Mutating a minibinder against ribosomal RNA large subunit methyltransferase H

The target is ribosomal RNA large subunit methyltransferase H from Bacteroidota.

Target sequence: MNIRLVCVGKTSAAYLQAGIALYAERLRRYSKFSLVELETPGAWSRLPPGELLRREGELLLKHSPRGEFVYRFDERGQSITSPGLARLIENHGLRGESSLAFLIGGAYGFSEEVKAECPHSLSLSQLTFNHQMVRLIAIEQIYRAFTIIRGEPYHHG

Starting binder sequence: SRRERRELLEIFKEMRDRLADAAENGEKSFSFGDFGDFELNPETLDWLMDTVRNMVDLLEEDFDEEDRQ

Here is the predicted structure of the unmutated complex.
């Protein structure tokens, strides 16, 4: 099964890039994993929030391949535990589904079009992280889910 | 790179230590750099501490493996 973590824009801090790369490398031991950082024009940094959201949404939907099941990581999404995320991923694999994507929005979240087209949303915690830090949290949680699926020592809850 | 991974390790070690202090002092909120501001309760504290500890452990294991070469 292919797992994609899809983000809008490049990760800015070098230490975050290094942490994400470490977990991505470890994830590839379990599945075909891709981190997708969708390029955004520099001019977008000057857009009003509503216009930025609309353009980010168009970019996310343009890069949504057919037949991929999609979850949005959203702080207001459905709360899920680490064992819950593990069961979710495992159940998709048991159904023979070939591809699963997790979306991370920009600083202002997701457009209404993205929410309508990708209605399944998950909240990994009650905490509100910086949108760049969310990338590291998300990939760590996906890695943790695979260690639970495989019964490997990592998760202690 | 090794230097960037070391920077990440030091950041999370500091976060771990400051979280431990916040827990000992019964603090109800926690802020760490640009990562965010967090409301602390037993569930969020357990979640943060477990996550930070696991990242520290993984990075230390990664360095130990590299140093054995």
């Amino acid at each position: 099964m292919n797992i994609r973590l899809v983000c809008v824009g490049k990760t800015s801090a070098a230490y975050l890039q290094a942490g994400i790369a470490l977990y991505a490398e470890r994830l590839r031991r379990y599945s075909k994993f891709s981190l997708v950082e969708l390029e955004t024009p520099g001019a977008w940094s000057r857009l009003p929030p509503g216009e930025l959201l609309r353009r980010e949404g168009e970019l996310l939907l343009k890069h949504s391949p057919r037949g991929e099941f999609v979850y949005r990581f959203d702080e207001r999404g459905q709360s899920i535990t680490s064992p819950g995320l593990a069961r979710l991923i495992e159940n998709h694999g048991l159904r023979g589904e070939s591809s699963l994507a997790f979306l991370i929005g920009g600083a202002y979240g997701f457009s209404e079009e993205v929410k309508a087209e990708c209605p399944h949303s998950l909240s990994l915690s009650q905490l509100t992280f910086n949108h760049q830090m969310v990338r590291l949290i998300a990939i760590e949680q996906i890695y943790r889910a695979f260690t639970i699926i495989r019964g490997e020592p990592y998760h202690h809850g | 790179s090794r230097r960037e991974r070391r920077e990440l390790l030091e950041i999370f070690k500091e976060m771990r230590d400051r979280l431990a202090d916040a827990a000992e002092n019964g603090e109800k909120s926690f802020s760490f750099g640009d990562f965010g501001d967090f409301e602390l309760n037993p569930e969020t504290l357990d979640w943060l501490m477990d996550t930070v500890r696991n990242m520290v452990d993984l990075l230390e294991e990664d360095f130990d493996e590299e140093d054995r070469q």

All structures and mutation effects described here are computed predictions, not experimental measurements.

1. The binder's N41 sits in a loop and only grazes the target's Q126. Is the binder predicted to bind better with N41Q? No, worse. Q41 finds no lasting partner on the target. The backbone hydrogen bond from binder F35 to target N130 also disappears, as does the contact of binder L48 with target F129. The longer amide may unsettle the loop and the segments on either side. The starting design remains the current lead.

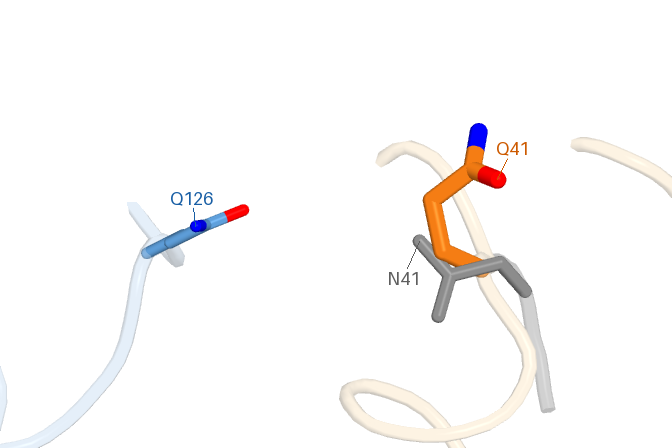
N41Q is shown near the target's Q126, with the old side chain in gray, the new one in orange and target residues in blue. These views use one predicted model apiece and draw its polar contacts as dashes; a bond that most other predictions lack is treated as absent in the text.

2. L48, in the binder's second helix, rests against the target's L127 and F129. Would L48E make the binder better? Probably not; it looks far worse. The mutant cannot be placed on the target with any confidence, so there are no new contacts to interpret. A likely reason is that a carboxylate pressed against leucine and phenylalanine gives up its surrounding water and gets no polar partner in return. The mutation is dropped.

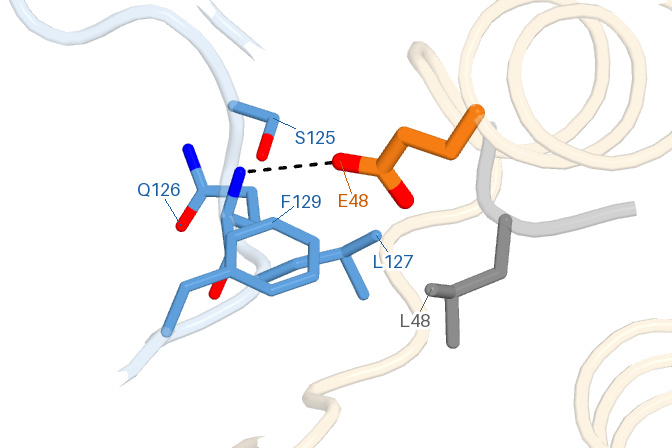
L48E is shown with the target's S125, Q126, L127 and F129.

3. The binder's E7, in the first helix, lies against target Y15, while its T51, in the second, lightly brushes target I137, E140, Q141 and R144. Is the predicted binding of the mutant carrying both E7Q and T51V stronger or weaker? Stronger. Q7 and V51 touch the same residues as before. Elsewhere, binder D34 gains a backbone hydrogen bond to target N130 and binder L58 reaches target Y143, although binder W47 loses target I137. Removing a charge beside an aromatic ring could help, as could replacing a hydroxyl with a helix-friendlier methyl, but neither mutation is tested alone. Both are carried into the current lead.

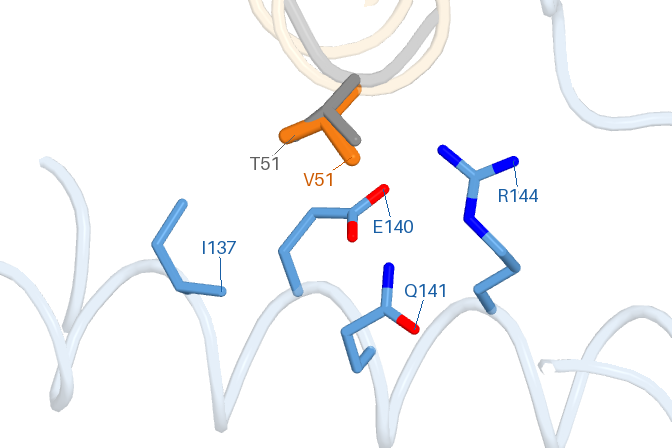
T51V is shown with the target's I137, E140, Q141 and R144.

4. D57, in the binder's second helix, touches the target's H155. Does D57N disrupt the modelled association? No, association is about the same. N57 has no persistent contact with the target, while binder W47 regains target I137. Either the aspartate's charge and its contact contribute little, or the regained contact offsets their loss. The current lead keeps D57.

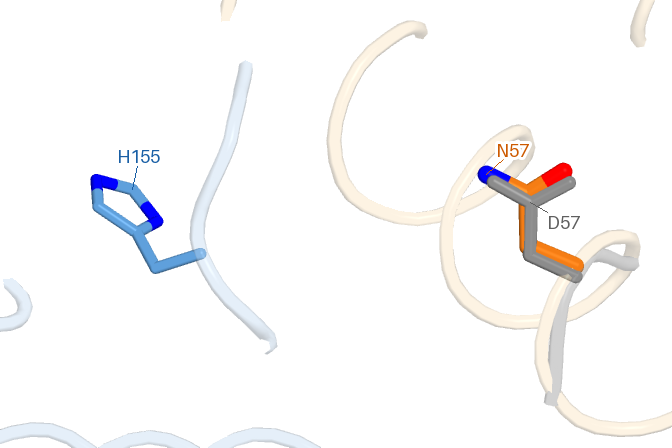
D57N is shown beside the target's H155.

5. F38, on the binder's second strand, lays its ring against the target's L127 and F129. Does the model have the binder binding better with F38L? No, far worse. L38 reaches neither residue and merely skims target T128. Binder D34 and F35 lose their hydrogen bonds to target N130, and binder Q7 leaves target Y15. New contacts from binder W47 to target I137 and from binder D62 to target R26 do not compensate. Leucine is hydrophobic too, but it seems to lack the reach and flat face needed to seat this strand. F38 stays.

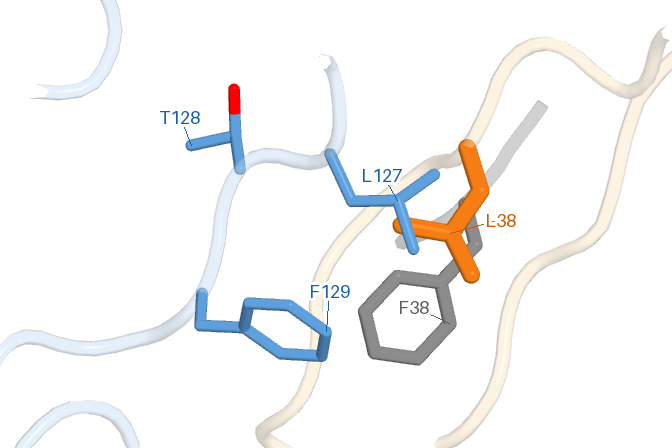
F38L is shown with the target's L127, T128 and F129.

6. On the same binder strand, G36 makes only glancing contact with the target's T128. Would G36L improve the binder? Probably not; it looks worse. L36 does reach target F129, so the result is not explained by the contacts alone. Glycine fits tight spaces and adopts backbone angles that other residues resist, and either property could matter more here than added hydrophobic contact. The current lead keeps its glycine.

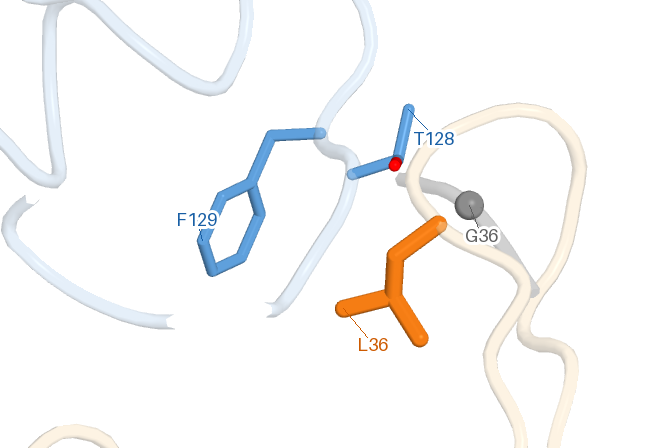
G36L is shown with the target's T128 and F129.

7. L8, in the binder's first helix, nestles against the target's Y15. Which word fits the L8Y mutant's predicted binding, stronger or weaker? Much weaker. The binder shifts on the target, and Y8 ends up against target A18. Binder E4 and Q7 lose target A14 and Y15, and binder F12 moves from target M133 to A18. Binder F35 and F38 pick up target L16 and M133, respectively. The bulky ring probably does not fit the leucine's space and forces a poorer arrangement. L8 is retained.

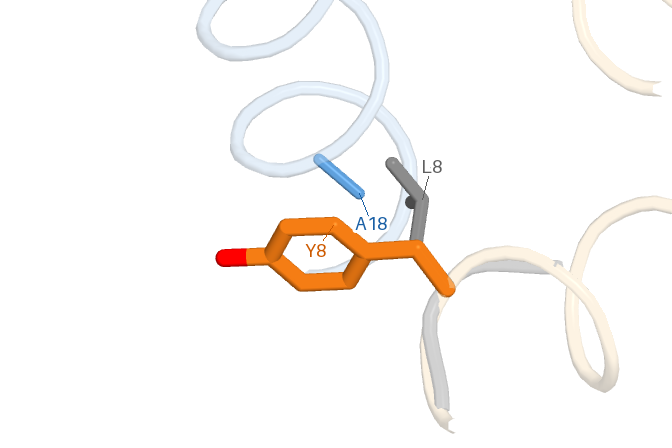
L8Y is shown near the target's A18, with the old binder laid onto the new pose.

8. N54, in the binder's second helix, contacts the target's Y154 and H155 and hydrogen-bonds to the backbone of H155. Is N54M predicted to disrupt association? Yes, severely. The model no longer settles on a reliable arrangement of the two proteins. With no trustworthy contacts to inspect, the cause is uncertain, but the long methionine side chain may be too much for the space beside the target's C-terminal tail. The mutation is not kept.

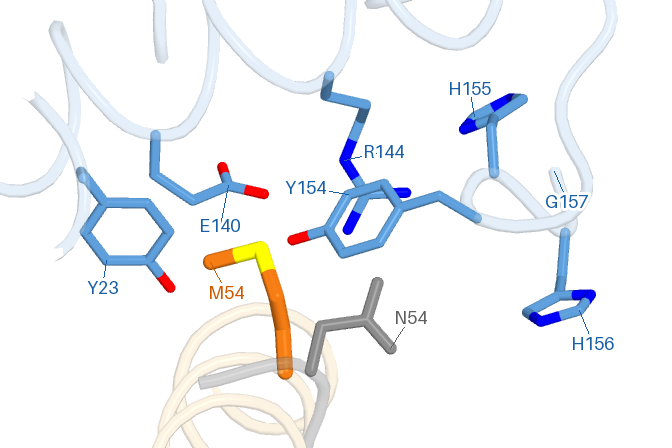
N54M is shown with the target's Y23, E140, R144 and tail residues Y154 to G157.

9. The binder's F38 still sits against the target's L127 and F129. Is binding expected to be better with F38Y? No, worse, though the drop is smaller than with leucine. Y38 holds on to both target residues. Binder L58 loses target Y143, while binder W47 gains target I137 and binder D62 forms a salt bridge with target R26. Together, the two substitutions suggest that an aromatic ring preserves the fit, but that a hydroxyl is unwelcome on this nonpolar patch. The current lead keeps phenylalanine.

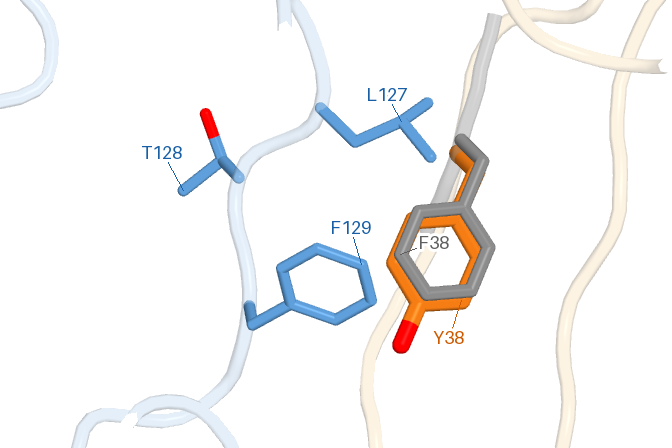
F38Y is shown with the target's L127, T128 and F129.

10. E4, near the start of the binder's first helix, touches the target's A14. Would E4D make for a better binder? Probably, yes. D4 keeps that contact, and far along the interface binder W47 gains a hydrogen bond to the backbone of target L124. Aspartate carries the same charge on a shorter side chain and often suits the first turn of a helix, which may help here. The local contacts offer no clear explanation. E4D joins the current lead.

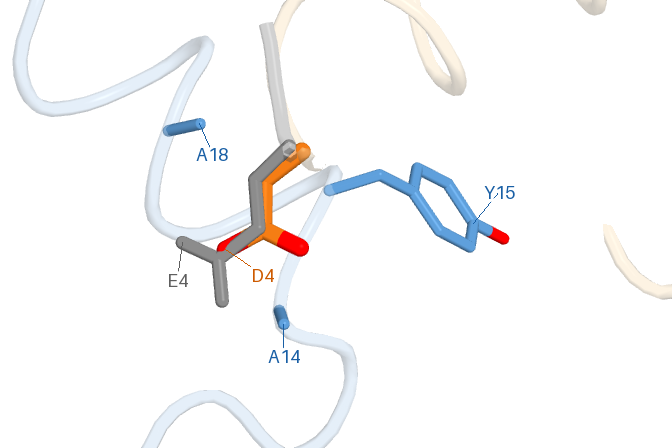
E4D is shown with the target's A14, Y15 and A18.

11. In the current lead, the binder's N54 leans on the target's Y154. Should the N54G mutant's modelled binding be called stronger or weaker? Stronger. G54 only lightly touches target Y23, R144 and Y154. Binder D50 trades its salt bridge with target R144 for a backbone hydrogen bond, and binder E61 and E65 form salt bridges with target R26. Glycine usually destabilizes a helix, but removing the side chain may let this one settle more closely on the target. Limited room would also account for the methionine result. N54G is carried forward.

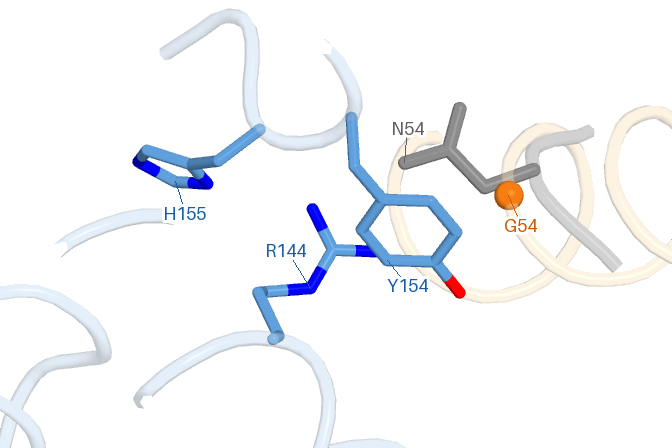
N54G is shown with the target's R144, Y154 and H155.

12. L58, in the binder's second helix, lies among the target's L22, Y23, R26 and Y143. Does L58V disrupt the predicted association? No, it is essentially unaffected. V58 keeps target L22, Y23 and R26 and exchanges Y143 for Y154, while binder E65 loses its salt bridge to target R26. This site appears to accept a smaller hydrophobic side chain, and that salt bridge may be dispensable. With nothing gained, L58 stays.

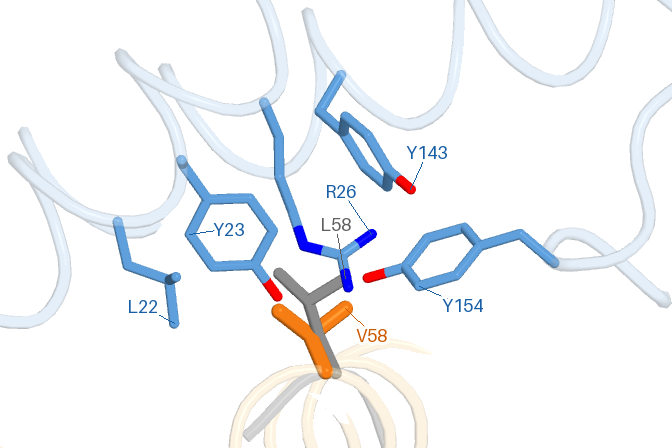
L58V is shown with the target's L22, Y23, R26, Y143 and Y154.

13. Next along the helix, the binder's L59 presses against the target's L22. Is the binder predicted to bind better with L59R? No, much worse. R59 still touches target L22 and adds a hydrogen bond to the backbone of target A18. That bond probably cannot repay the cost of replacing a snug leucine pairing with a flexible, charged side chain. Target R26 lies a helical turn from L22 and may also repel the added positive charge. The current lead keeps L59.

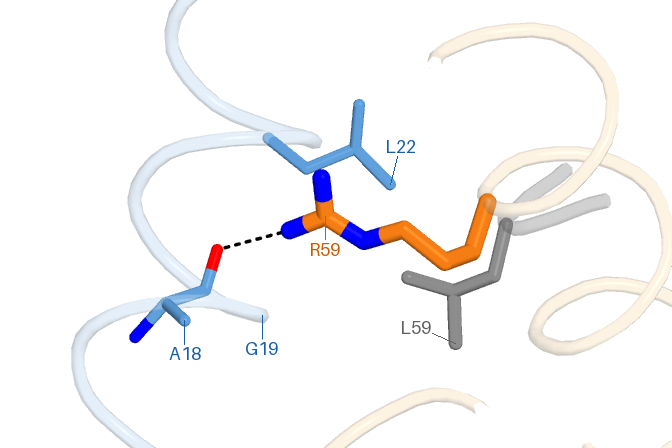
L59R is shown with the target's A18, G19 and L22.

14. The binder's strand residue G36 just brushes the target's T128. Would G36Y make the binder better? Probably not; it looks worse. Y36 has no more than the same faint contact, and its neighbours suffer. Binder F35 loses both target Y15 and its backbone hydrogen bond to target N130, and binder F38 loses target F129. Since leucine also fares worse here, the strand seems to need glycine's small size or flexibility. G36 is retained.

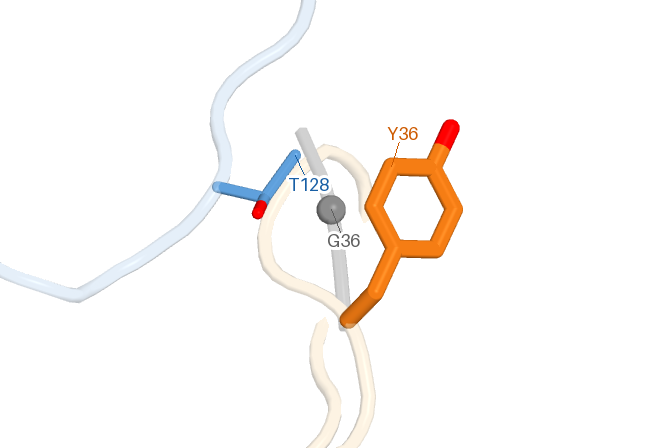
G36Y is shown beside the target's T128.

15. T44, early in the binder's second helix, rests on the target's L127. Is the T44N mutant expected to bind more strongly or more weakly? Neither; about equally. N44 makes the same contact, and the rest of the interface is unchanged. The position probably lies at the rim of the hydrophobic patch, where either small polar residue will do. The current lead keeps T44.

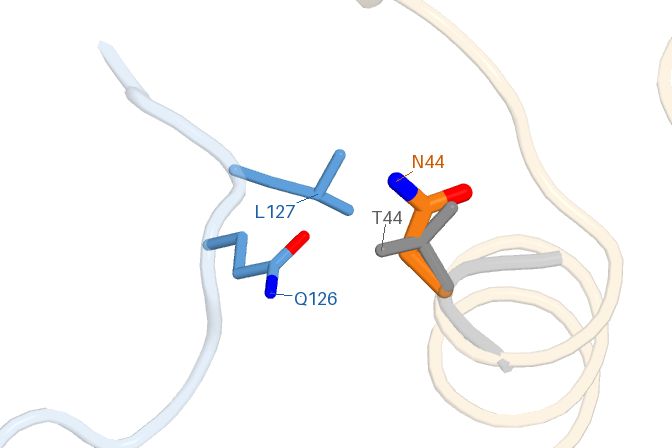
T44N is shown with the target's Q126 and L127.

16. R5, in the binder's first helix, makes only marginal contact with the target's A18. Does R5H disrupt association in the model? Yes, badly. H5 sits more firmly against target A18, but binder D62 loses target L22 and binder E65 loses its salt bridge to target R26. Arginine may help hold the binder's acidic end in place, or the rigid ring may nudge the helices out of position. The contacts do not settle which. R5 stays.

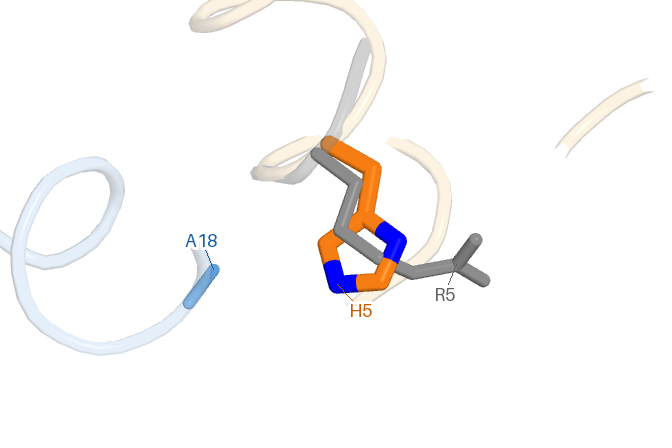
R5H is shown beside the target's A18.

17. In the binder's second helix, D50 makes a backbone hydrogen bond to target R144, and L58 contacts target L22, Y23, R26 and Y143. Is predicted binding better with D50Q and L58V together? No, about the same. Q50 keeps the bond to target R144 and adds one to target H155. V58 again swaps target Y143 for Y154, and binder E65 again loses target R26. Because L58V alone is also neutral, D50Q seems to add little despite its extra bond, and the charge at position 50 appears unnecessary. Neither mutation is kept.

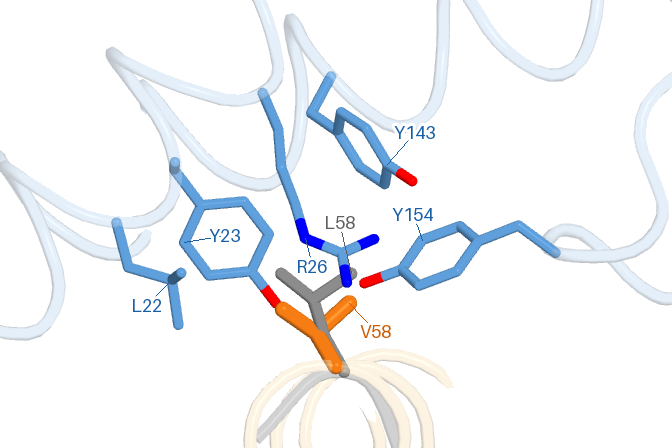
L58V is shown with the target's L22, Y23, R26, Y143 and Y154.

The best design is the one reached with mutant 11, carrying E4D, E7Q, T51V and N54G. It is predicted to bind far better than the starting design, and its interface is modelled with confidence.

Final binder sequence: SRRDRRQLLEIFKEMRDRLADAAENGEKSFSFGDFGDFELNPETLDWLMDVVRGMVDLLEEDFDEEDRQ

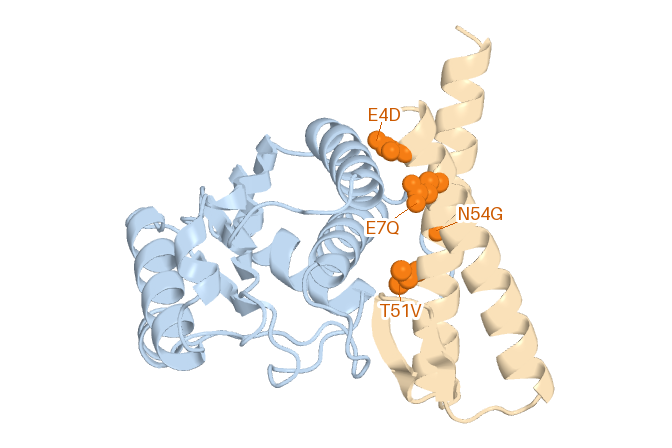
The whole final complex is shown with the target in pale blue, the binder in pale orange and the side chains that differ from the start as orange spheres.

What does this target want from a binder? The predictions favor well-fitted hydrophobic side chains at the core of the interface. The target's L127 and F129 are best served by phenylalanine at binder position 38 and leucine at 48. Target Y15 suits leucine at binder position 8, and target L22 suits leucine at 59, with either leucine or valine at 58. The binder's I11, F12, F35, W47 and M55 also carry the modelled interface, covering target Y15, Y23, M133, L136 and I137 among others, though none of them is tested by mutation.

Around that core, the predictions favor glycine at binder position 36, beside the D34 and F35 hydrogen bonds to target N130, and glycine at 54, facing the target's tail. They also favor D4, R5 and N41, and Q7 with V51 as a pair. Acidic binder residues at 61 and 65 complement target R26, while positions 44, 50 and 57 tolerate the polar swaps tried. The changes to avoid are glutamate at 48, arginine at 59, leucine or tyrosine at 38, and added bulk at 8, 36 or 54. An extra contact is no guarantee of better predicted binding, as L36, R59 and H5 all show.